# Designing a nanobody against a DUF4259 protein

The nanobody in this study covers a mostly helical surface of a DUF4259 domain-containing protein from Gammaproteobacteria. Leucine, phenylalanine and other nonpolar side chains lie there among acidic residues and lysines.

Target sequence: MGAWGIKTFENDDASDWVCELEDASGTSVIENAFEFEDDYIESPEGSEALAAAEVLLALKGKARDNLPEEVTNWVKSNKELDVTKLIPKAIDSVKKILSEDSELNELWEESDDFDSWFKDVAELVMALENS

Starting nanobody: EVQLQESGGGLVQAGGSLRLSCAASGRTRSLHARGWFRQAPGKEREFVAEIDLLFDTTYYADSVKGRFTISRDNAKNTVYLQMNSLKPEDTAVYYCAAGTLAGSPYDYWGQGTQVTVSS

The predicted pose of the binder on its target:
């Protein structure tokens, strides 16, 4: 899965998605990240959805630590976007990534880092719910 | 396959105590919400207590606050419901449940254990 850490942006799929975000205006790239092909979420789709959820928090003024500079810069340039309507979909998406309908869950479950990854993503859910 | 097995039910006089156990087996690493529900005859199943295993927080129905305590033993993959000051109204089948996150729907359920509180 091309990952070097458990955090949202510490993988190739999230990094590639950030390149898409940098070229975007409006919310469509973020909205599309929450549109899954099937009921089962493949790991690239999961990684993109987690990244999009972090961006939503940042747009709400509640960014978590360690965002890539490119994300921070994009958020500063797009502060006017009201993303409140997207929060429920993001919550549902991130919760599904933590379920058995998720390749990320299956892959991390086989590692010693599973509890750390799971807790980090669960904290993202909590942050979204409080945003 | 995930399985939840309740034990510790029985007959007790009002004012007494019981401790229920729920042992979990199978692929349970992602099941961080554990809860107890109960159902009296002719009534809908109702929430009793929940423990969030990630953040060590507990939640209780108003009808049991101060009398019931949910706890866990991670080594045994078991959660407990300590029920004190039991009332006839507590008579029900008690179900253990497990899910991914606290506050979300539960995916796995035990078969239930009968608690009967006599006056």
């Amino acid at each position: 899965m091309g990952a070097w850490g458990i955090k949202t942006f510490e993988n190739d799929d999230a990094s590639d998605w950030v390149c898409e975000l940098e070229d975007a205006s409006g919310t469509s790239v973020i909205e599309n990240a929450f549109e899954f092909e099937d009921d089962y979420i493949e790991s690239p789709e999961g990684s993109e959805a987690l990244a999009a959820a972090e961006v939503l928090l940042a747009l709400k003024g509640k960014a978590r630590d360690n965002l890539p500079e490119e994300v921070t810069n994009w958020v500063k340039s797009n502060k006017e976007l009201d993303v409140t309507k997207l929060i429920p979909k993001a919550i549902d998406s991130v919760k599904k990534i933590l379920s058995e309908d998720s390749e990320l869950n299956e892959l991390w479950e086989e590692s010693d880092d599973f509890d750390s990854w799971f807790k980090d993503v669960a904290e993202l859910v909590m942050a979204l719910e409080n945003s | 396959e995930v399985q939840l097995q309740e034990s510790g039910g029985g007959l007790v006089q009002a004012g007494g105590s019981l401790r229920l156990s729920c042992a979990a087996s199978g692929r349970t690493r992602s099941l961080h919400a554990r809860g107890w529900f109960r159902q009296a005859p002719g009534k809908e199943r109702e929430f009793v207590a929940e423990i969030d295993l990630l953040f060590d927080t507990t939640y209780y129905a108003d009808s049991v606050k101060g009398r019931f305590t949910i706890s866990r033993d991670n080594a045994k993959n078991t959660v407990y419901l300590q029920m004190n000051s039991l009332k006839p109204e507590d008579t029900a089948v008690y179900y253990c449940a497990a899910g991914t996150l606290a506050g979300s729907p539960y995916d796995y359920w035990g078969q239930g254990t009968q608690v009967t509180v006599s006056s």

The structures and outcomes described here are model-based predictions, and none has been tested experimentally. Numbering runs sequentially along each chain rather than following an antibody scheme. Every substitution is in the binder, and each trial is compared with the parent, the best design so far.

## Trial 1: S30G and A102I

What do S30G in CDR1 and A102I in CDR3 do to affinity for the target?

They leave predicted affinity about the same, so the parent stays. Binder S30 rests against target F118, whereas glycine only grazes target F114 and F118. Position 102 makes no lasting contact in either form. Binder R29 gains packing against target E109 and a hydrogen bond to the target's S111 backbone, with no net benefit.

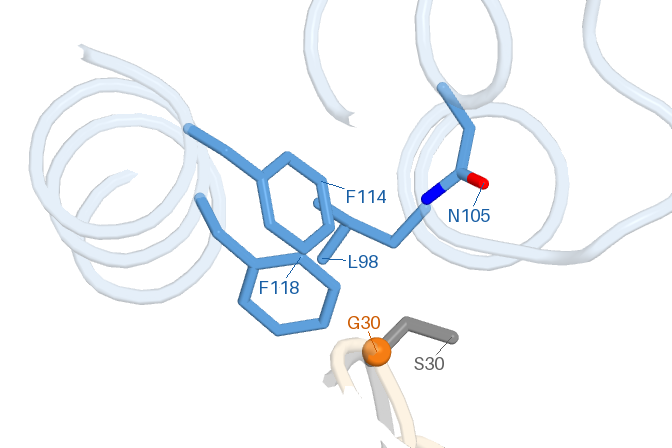
S30G is shown with the old residue in gray, the new one in orange, and target L98, N105, F114 and F118 in blue. The close-ups each come from a single predicted structure, whose polar contacts are dashed; a bond that most other predictions lack is treated as absent in the text.

## Trial 2: R29L, S30A and H32F

How do the CDR1 substitutions R29L, S30A and H32F affect affinity?

Predicted affinity decreases, and they are dropped. In the parent, R29 forms a salt bridge with target D115, lies against F114 and hydrogen-bonds to the E109 backbone, while binder S30 and H32 touch target F118. The variant cannot be placed reliably. Leucine lacks arginine's polar chemistry, which may contribute to the loss.

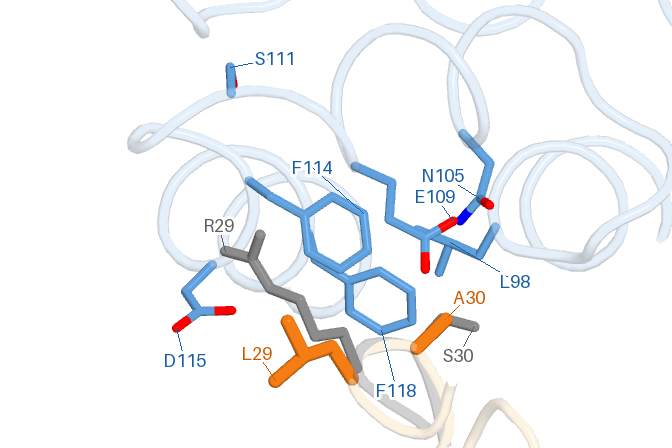
R29L and S30A are overlaid on the parent's pose near target E109, F114, D115 and F118.

## Trial 3: F55Y and L101D

Is the variant with F55Y in CDR2 and L101D in CDR3 worth synthesizing for tighter binding?

No, it is predicted to bind far worse, and its position on the target is uncertain. The parent's F55 contacts target K119, A122, E123 and M126, and its L101 sits against target L98 and V125. Burying aspartate on that nonpolar pair is probably costly, though tyrosine's added hydroxyl may also matter.

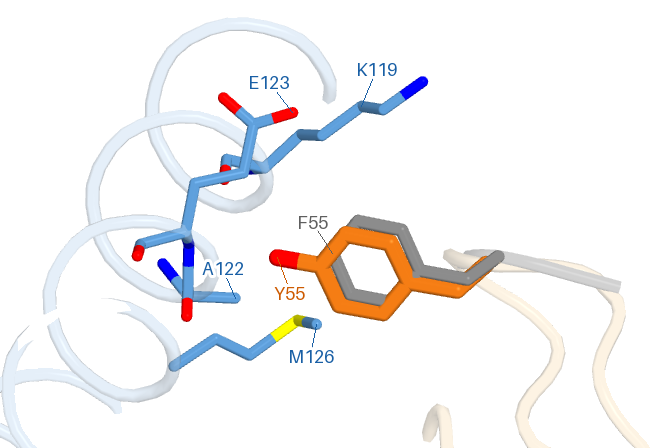
F55Y is overlaid on the parent's pose beside target K119, A122, E123 and M126.

## Trial 4: S30T and L54R

What happens to affinity with S30T in CDR1 and L54R in CDR2?

It falls sharply in the prediction, and the parent stays. Both original residues touch target F118, and binder L54 also meets target K119. No dependable pose emerges for the variant. Arginine could be repelled by that lysine, and branched threonine could crowd position 30.

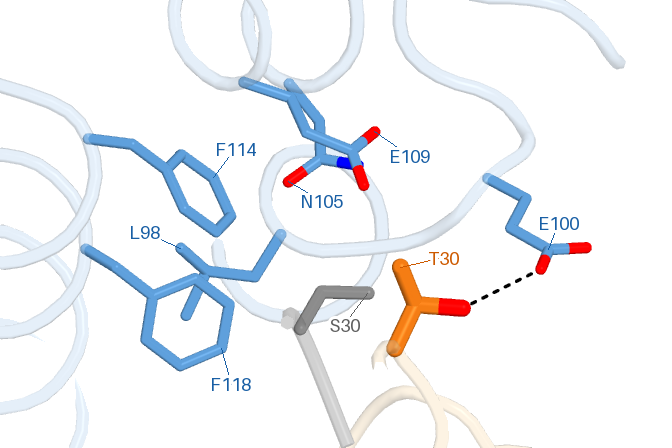
S30T is shown among target L98, N105, F114 and F118.

## Trial 5: R29L and Y108S

What effect does pairing R29L with Y108S in CDR3 have on affinity?

Computed affinity decreases, so neither is kept. The variant's contacts are uncertain, but in the parent Y108 only brushes target E100, while binder R29 engages target E109, F114 and D115. That makes the lost arginine the likelier cause, although it is never changed alone.

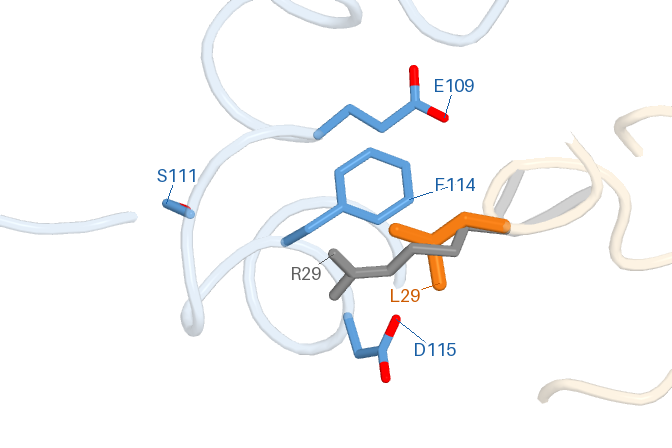
R29L is overlaid on the parent's pose near target E109, S111, F114 and D115.

## Trial 6: R29F and L54M

Is the R29F and L54M variant worth making if the goal is tighter binding?

No, it is expected to bind much more weakly, and it has no well-defined pose. Phenylalanine cannot reproduce the salt bridge from binder R29 to target D115. Flexible methionine may also fit target F118 and K119 less well than leucine does.

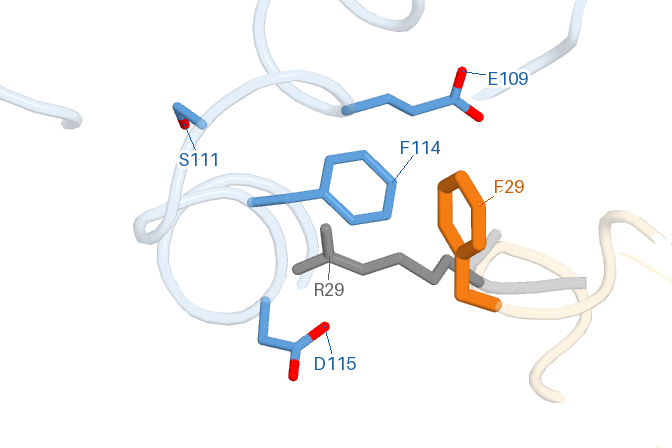
R29F is shown with target E109, S111, F114 and D115.

## Trial 7: R27K and F55L

What do R27K in CDR1 and F55L in CDR2 do to affinity?

They lower predicted affinity greatly and are discarded. The parent's R27 forms a salt bridge with target E109, and its F55 lies along the target helix from K119 to M126. Lysine keeps the charge with fewer hydrogen-bond donors, and leucine offers less surface than an aromatic ring. Either could matter, but the variant's placement is too uncertain to tell.

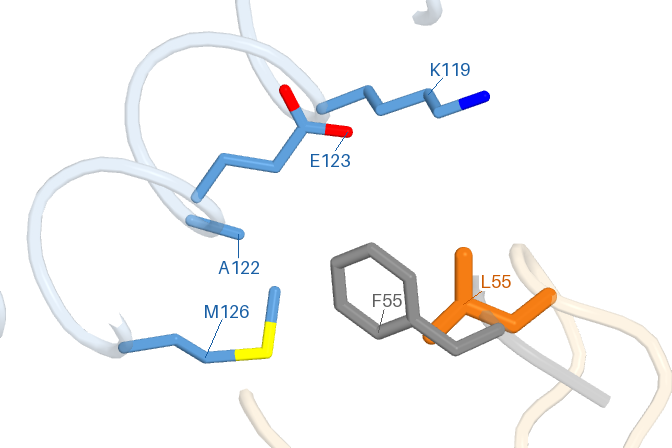
F55L is shown with target K119, A122, E123 and M126.

## Trial 8: S30G, H32G and L54I

How does affinity respond to S30G, H32G and L54I?

Predicted affinity increases, and this variant becomes the parent. Binder I54 keeps leucine's contacts with target F118 and K119. Binder positions 30 and 32 both give up packing against target F118: the first now only skims the target, and the second has no stable contact. The contacts do not explain the gain, though isoleucine's shape or a loop conformation allowed by glycine might.

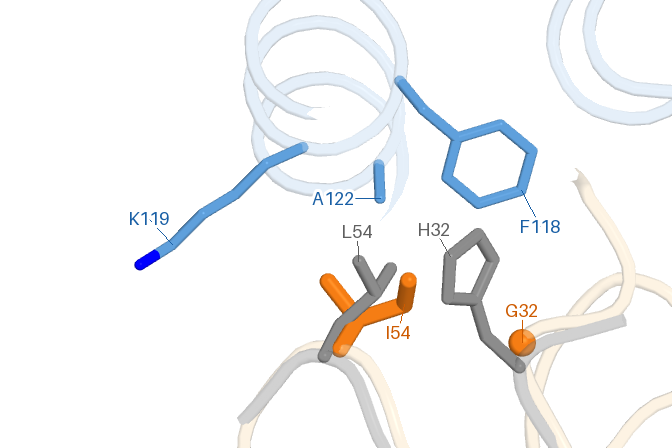
L54I and H32G are shown with target F118, K119 and A122.

## Trial 9: G30N and I54M

Would G30N with I54M be worth synthesizing for a tighter binder?

No, the pair is predicted to weaken binding. Binder N30 settles against target F118, which glycine only brushes. Binder M54 keeps isoleucine's contact with target F118 but loses the one with K119. That loss may contribute, as may the removal of glycine's backbone freedom.

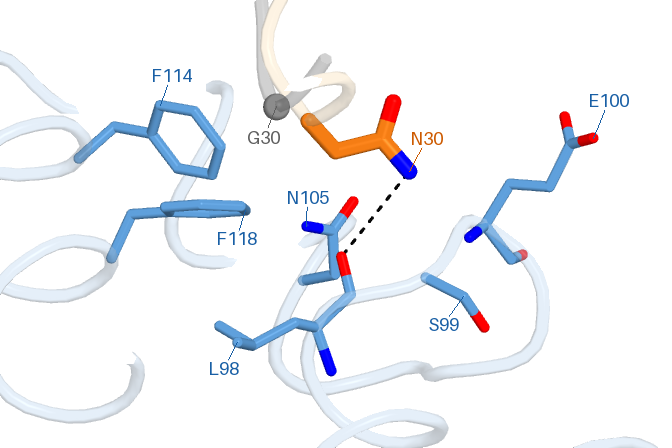
G30N is shown among target L98, N105, F114 and F118.

## Trial 10: R27L, G30L and I54D

What do R27L, G30L and I54D do to affinity?

They lower it steeply in the model, and the parent is retained. No trustworthy pose is found, but each substitution has a plausible cost. Binder L27 cannot form a salt bridge with target E109, binder L30 adds bulk near target F118, and binder D54 puts a charge where isoleucine lies against that same ring.

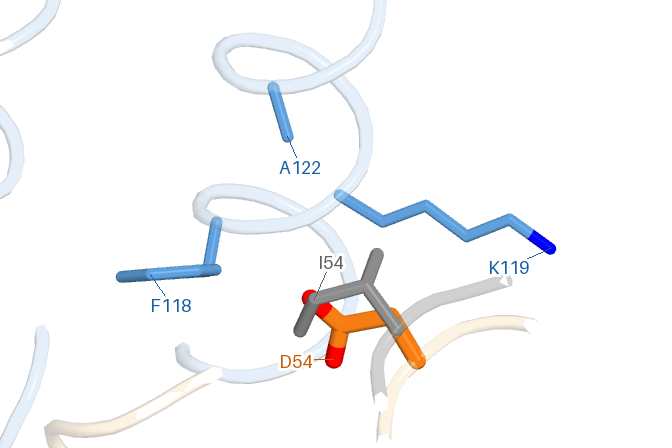
I54D is overlaid on the parent's pose beside target F118, K119 and A122.

## Trial 11: T100L and S104G

What is the effect on affinity of T100L and S104G in CDR3?

Computed affinity increases, and both are carried forward. Binder T100 touches target L98 and F118, and leucine extends that footprint to target K95 and S99. Two hydrogen bonds disappear, from binder S104 to target K95 and from binder Y108 to target E100. Broader packing may outweigh them, though the glycine could also help.

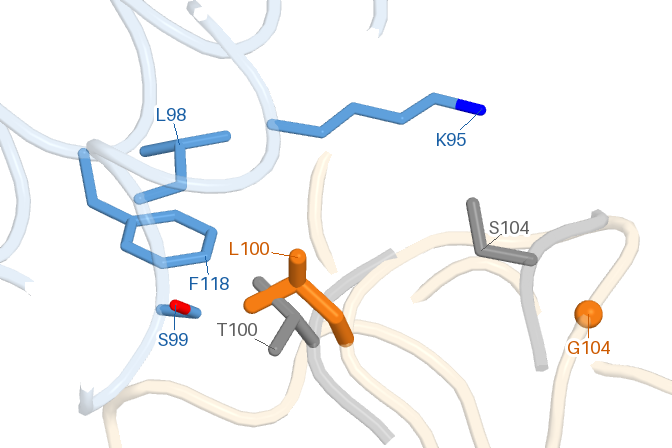
T100L and S104G are shown with target K95, L98, S99 and F118.

## Trial 12: F55V and A102I

Is the F55V and A102I variant worth making for stronger binding?

No, it is expected to bind worse. Binder V55 holds none of phenylalanine's contacts, and position 102, previously out of contact, just reaches target M126. The nanobody shifts: its L100 and L101 trade target K95 for A122, and its I54 leaves target F118. Valine may be too short to anchor CDR2, especially as A102I is tolerated in trial 1.

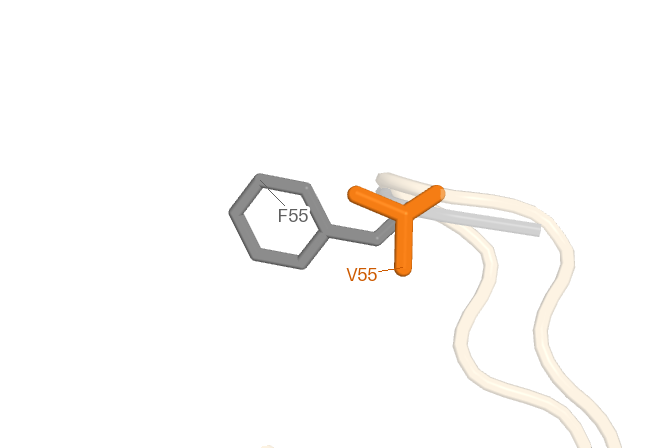
F55V is shown with the parent laid onto the variant's pose and no target residues drawn.

## Trial 13: L31Y and L100I

What do L31Y in CDR1 and L100I in CDR3 do to affinity?

They raise predicted affinity, giving a new parent. Binder L31 has no consistent contact, whereas the longer, hydroxyl-bearing tyrosine hydrogen-bonds to target E100. Binder I100 keeps leucine's contacts with target L98, S99 and F118 but loses K95. The new hydrogen bond is a plausible source of the gain, although its effect is not isolated.

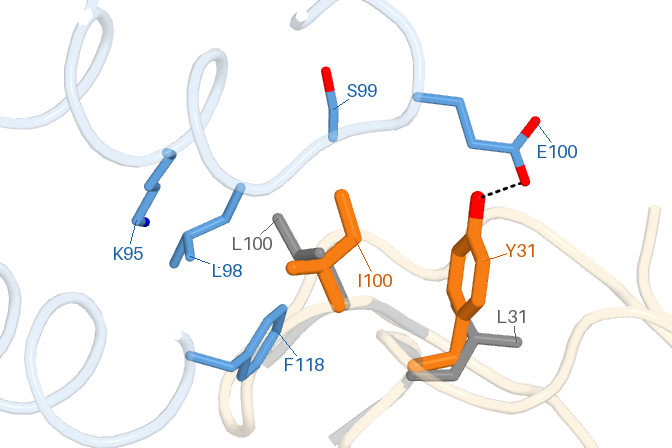
L100I and L31Y are shown with target K95, L98, S99, E100 and F118.

## Trial 14: G30S and Y108D

How do G30S and Y108D affect affinity?

Modelled affinity increases, and both join the parent. The restored binder S30 hydrogen-bonds to target N105, where glycine only grazes target F114 and F118. Binder D108 loses tyrosine's faint contact with target E100, which now hydrogen-bonds to the backbone of binder E1. Binder R29 loses its bond to the target's E109 backbone. Serine's different partner here suggests that its role depends on the surrounding design.

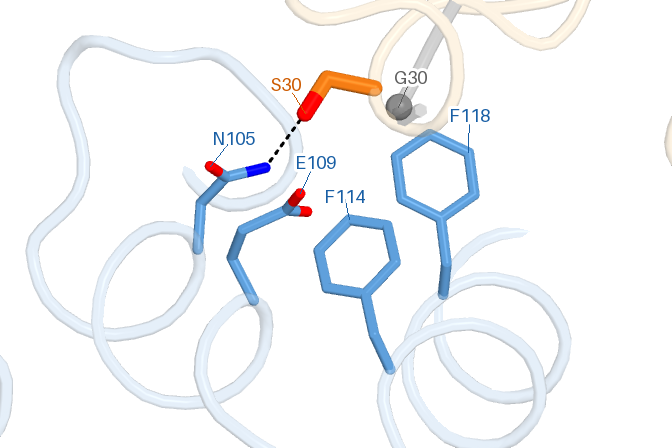
G30S is shown with target N105, E109, F114 and F118.

## Trial 15: Y31L and L101I

Does the Y31L and L101I variant merit synthesis if tighter binding is the aim?

No, it is predicted to bind far more weakly. Binder position 31 loses its hydrogen bond and packing with target E100, and binder R27 stops packing against target E109. Binder I101 keeps target L98 and V125 but exchanges K95 for A122. The result supports a role for the tyrosine, though altered branching at position 101 may share the blame.

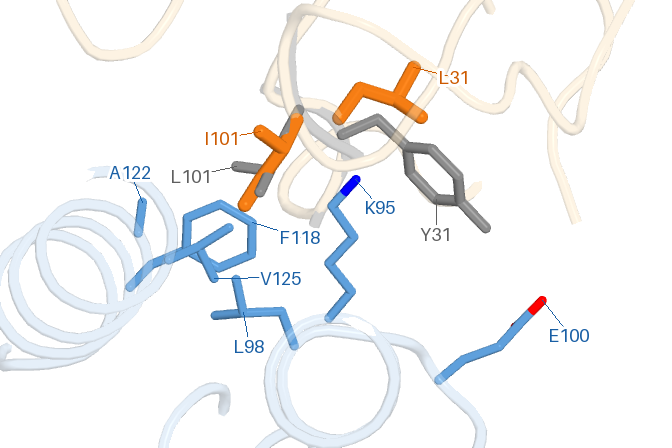
L101I and Y31L are shown with target K95, L98, E100, A122 and V125.

## Trial 16: S30G and L101F

What happens to affinity with S30G and L101F?

Predicted affinity drops sharply, and the parent stays. Glycine removes the hydrogen bond to target N105, while binder R29 gains bonds to the target backbone at E109 and S111. Binder F101 touches target K95, L98 and V125, just as leucine does. The ring may fit less comfortably, but the contacts do not fully explain so large a loss.

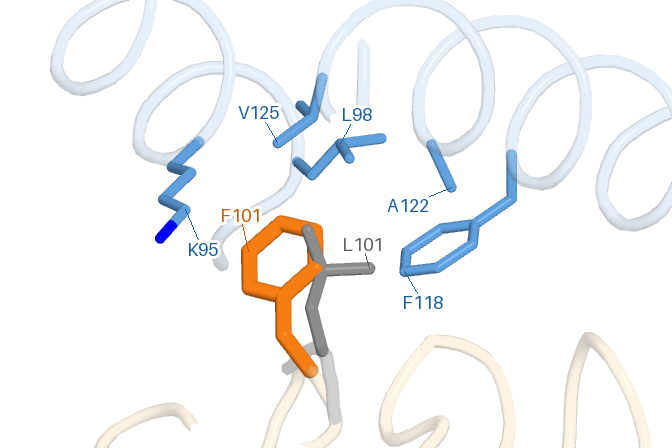
L101F is shown with target K95, L98, F118, A122 and V125.

## Trial 17: R27E and L101E

What effect do R27E and L101E have on affinity?

Computed affinity decreases greatly, and neither is kept. The parent's R27 forms a salt bridge with target E100, lies against E109 and hydrogen-bonds to N105. The variant has no reliable pose. Glutamate at position 27 probably repels those acids, and at position 101 it would press a charge against nonpolar target L98 and V125.

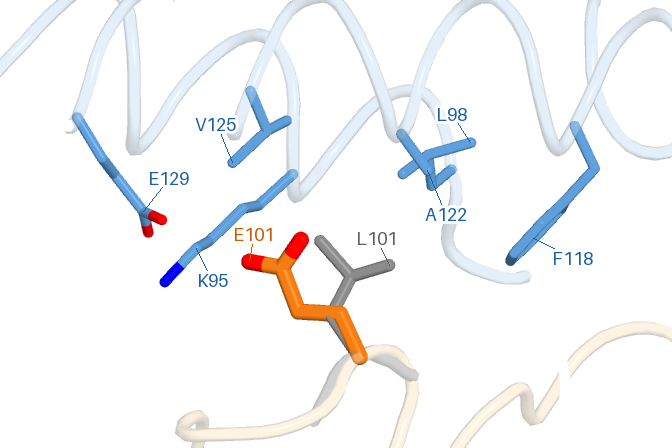
L101E is overlaid on the parent's pose near target K95, L98, V125 and E129.

## The resulting design

The best design comes from trial 14 and carries L31Y, H32G, L54I, T100I, S104G and Y108D. It is predicted to bind far better than the starting nanobody, and its interface is modelled with confidence.

Final sequence: EVQLQESGGGLVQAGGSLRLSCAASGRTRSYGARGWFRQAPGKEREFVAEIDLIFDTTYYADSVKGRFTISRDNAKNTVYLQMNSLKPEDTAVYYCAAGILAGGPYDDWGQGTQVTVSS

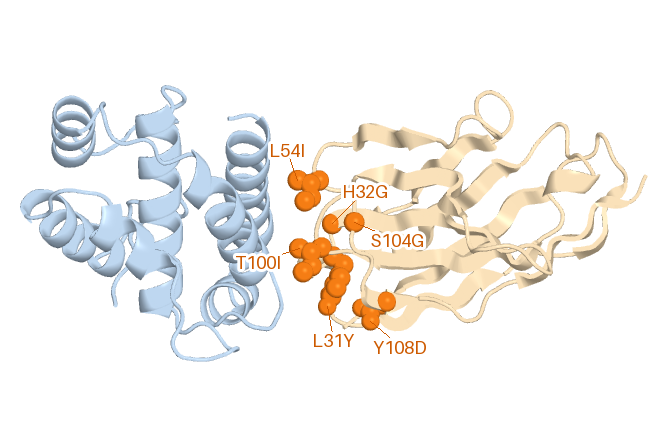
The final complex is shown with the target in pale blue, the binder in pale orange, and side chains that differ from the start as orange spheres.

## What this target wants from a binder

The predictions favor nonpolar side chains from CDR2 and CDR3 against the target's helices. Binder I54 covers target F118 and K119, and the ring of binder F55 spans target K119, A122, E123 and M126. Leucine or isoleucine at binder position 100 meets target L98 and S99, while binder L101 fits target K95, L98 and V125.

From CDR1, they favor positive charge and hydrogen-bond donors. Binder R27 pairs with target E100, and binder R29 with target E109 and D115. Binder Y31 hydrogen-bonds to target E100, and the small binder S30 to target N105. Positions 32, 104 and 108 need no direct contact in the best design.

Variants are predicted to fare worse when they replace either arginine, put a charge at binder position 54 or 101, or use methionine at 54. The same holds for replacing F55 or L101, even with similar residues, or making position 30 larger than serine. Because every trial combines substitutions, these preferences are inferences from the overall pattern.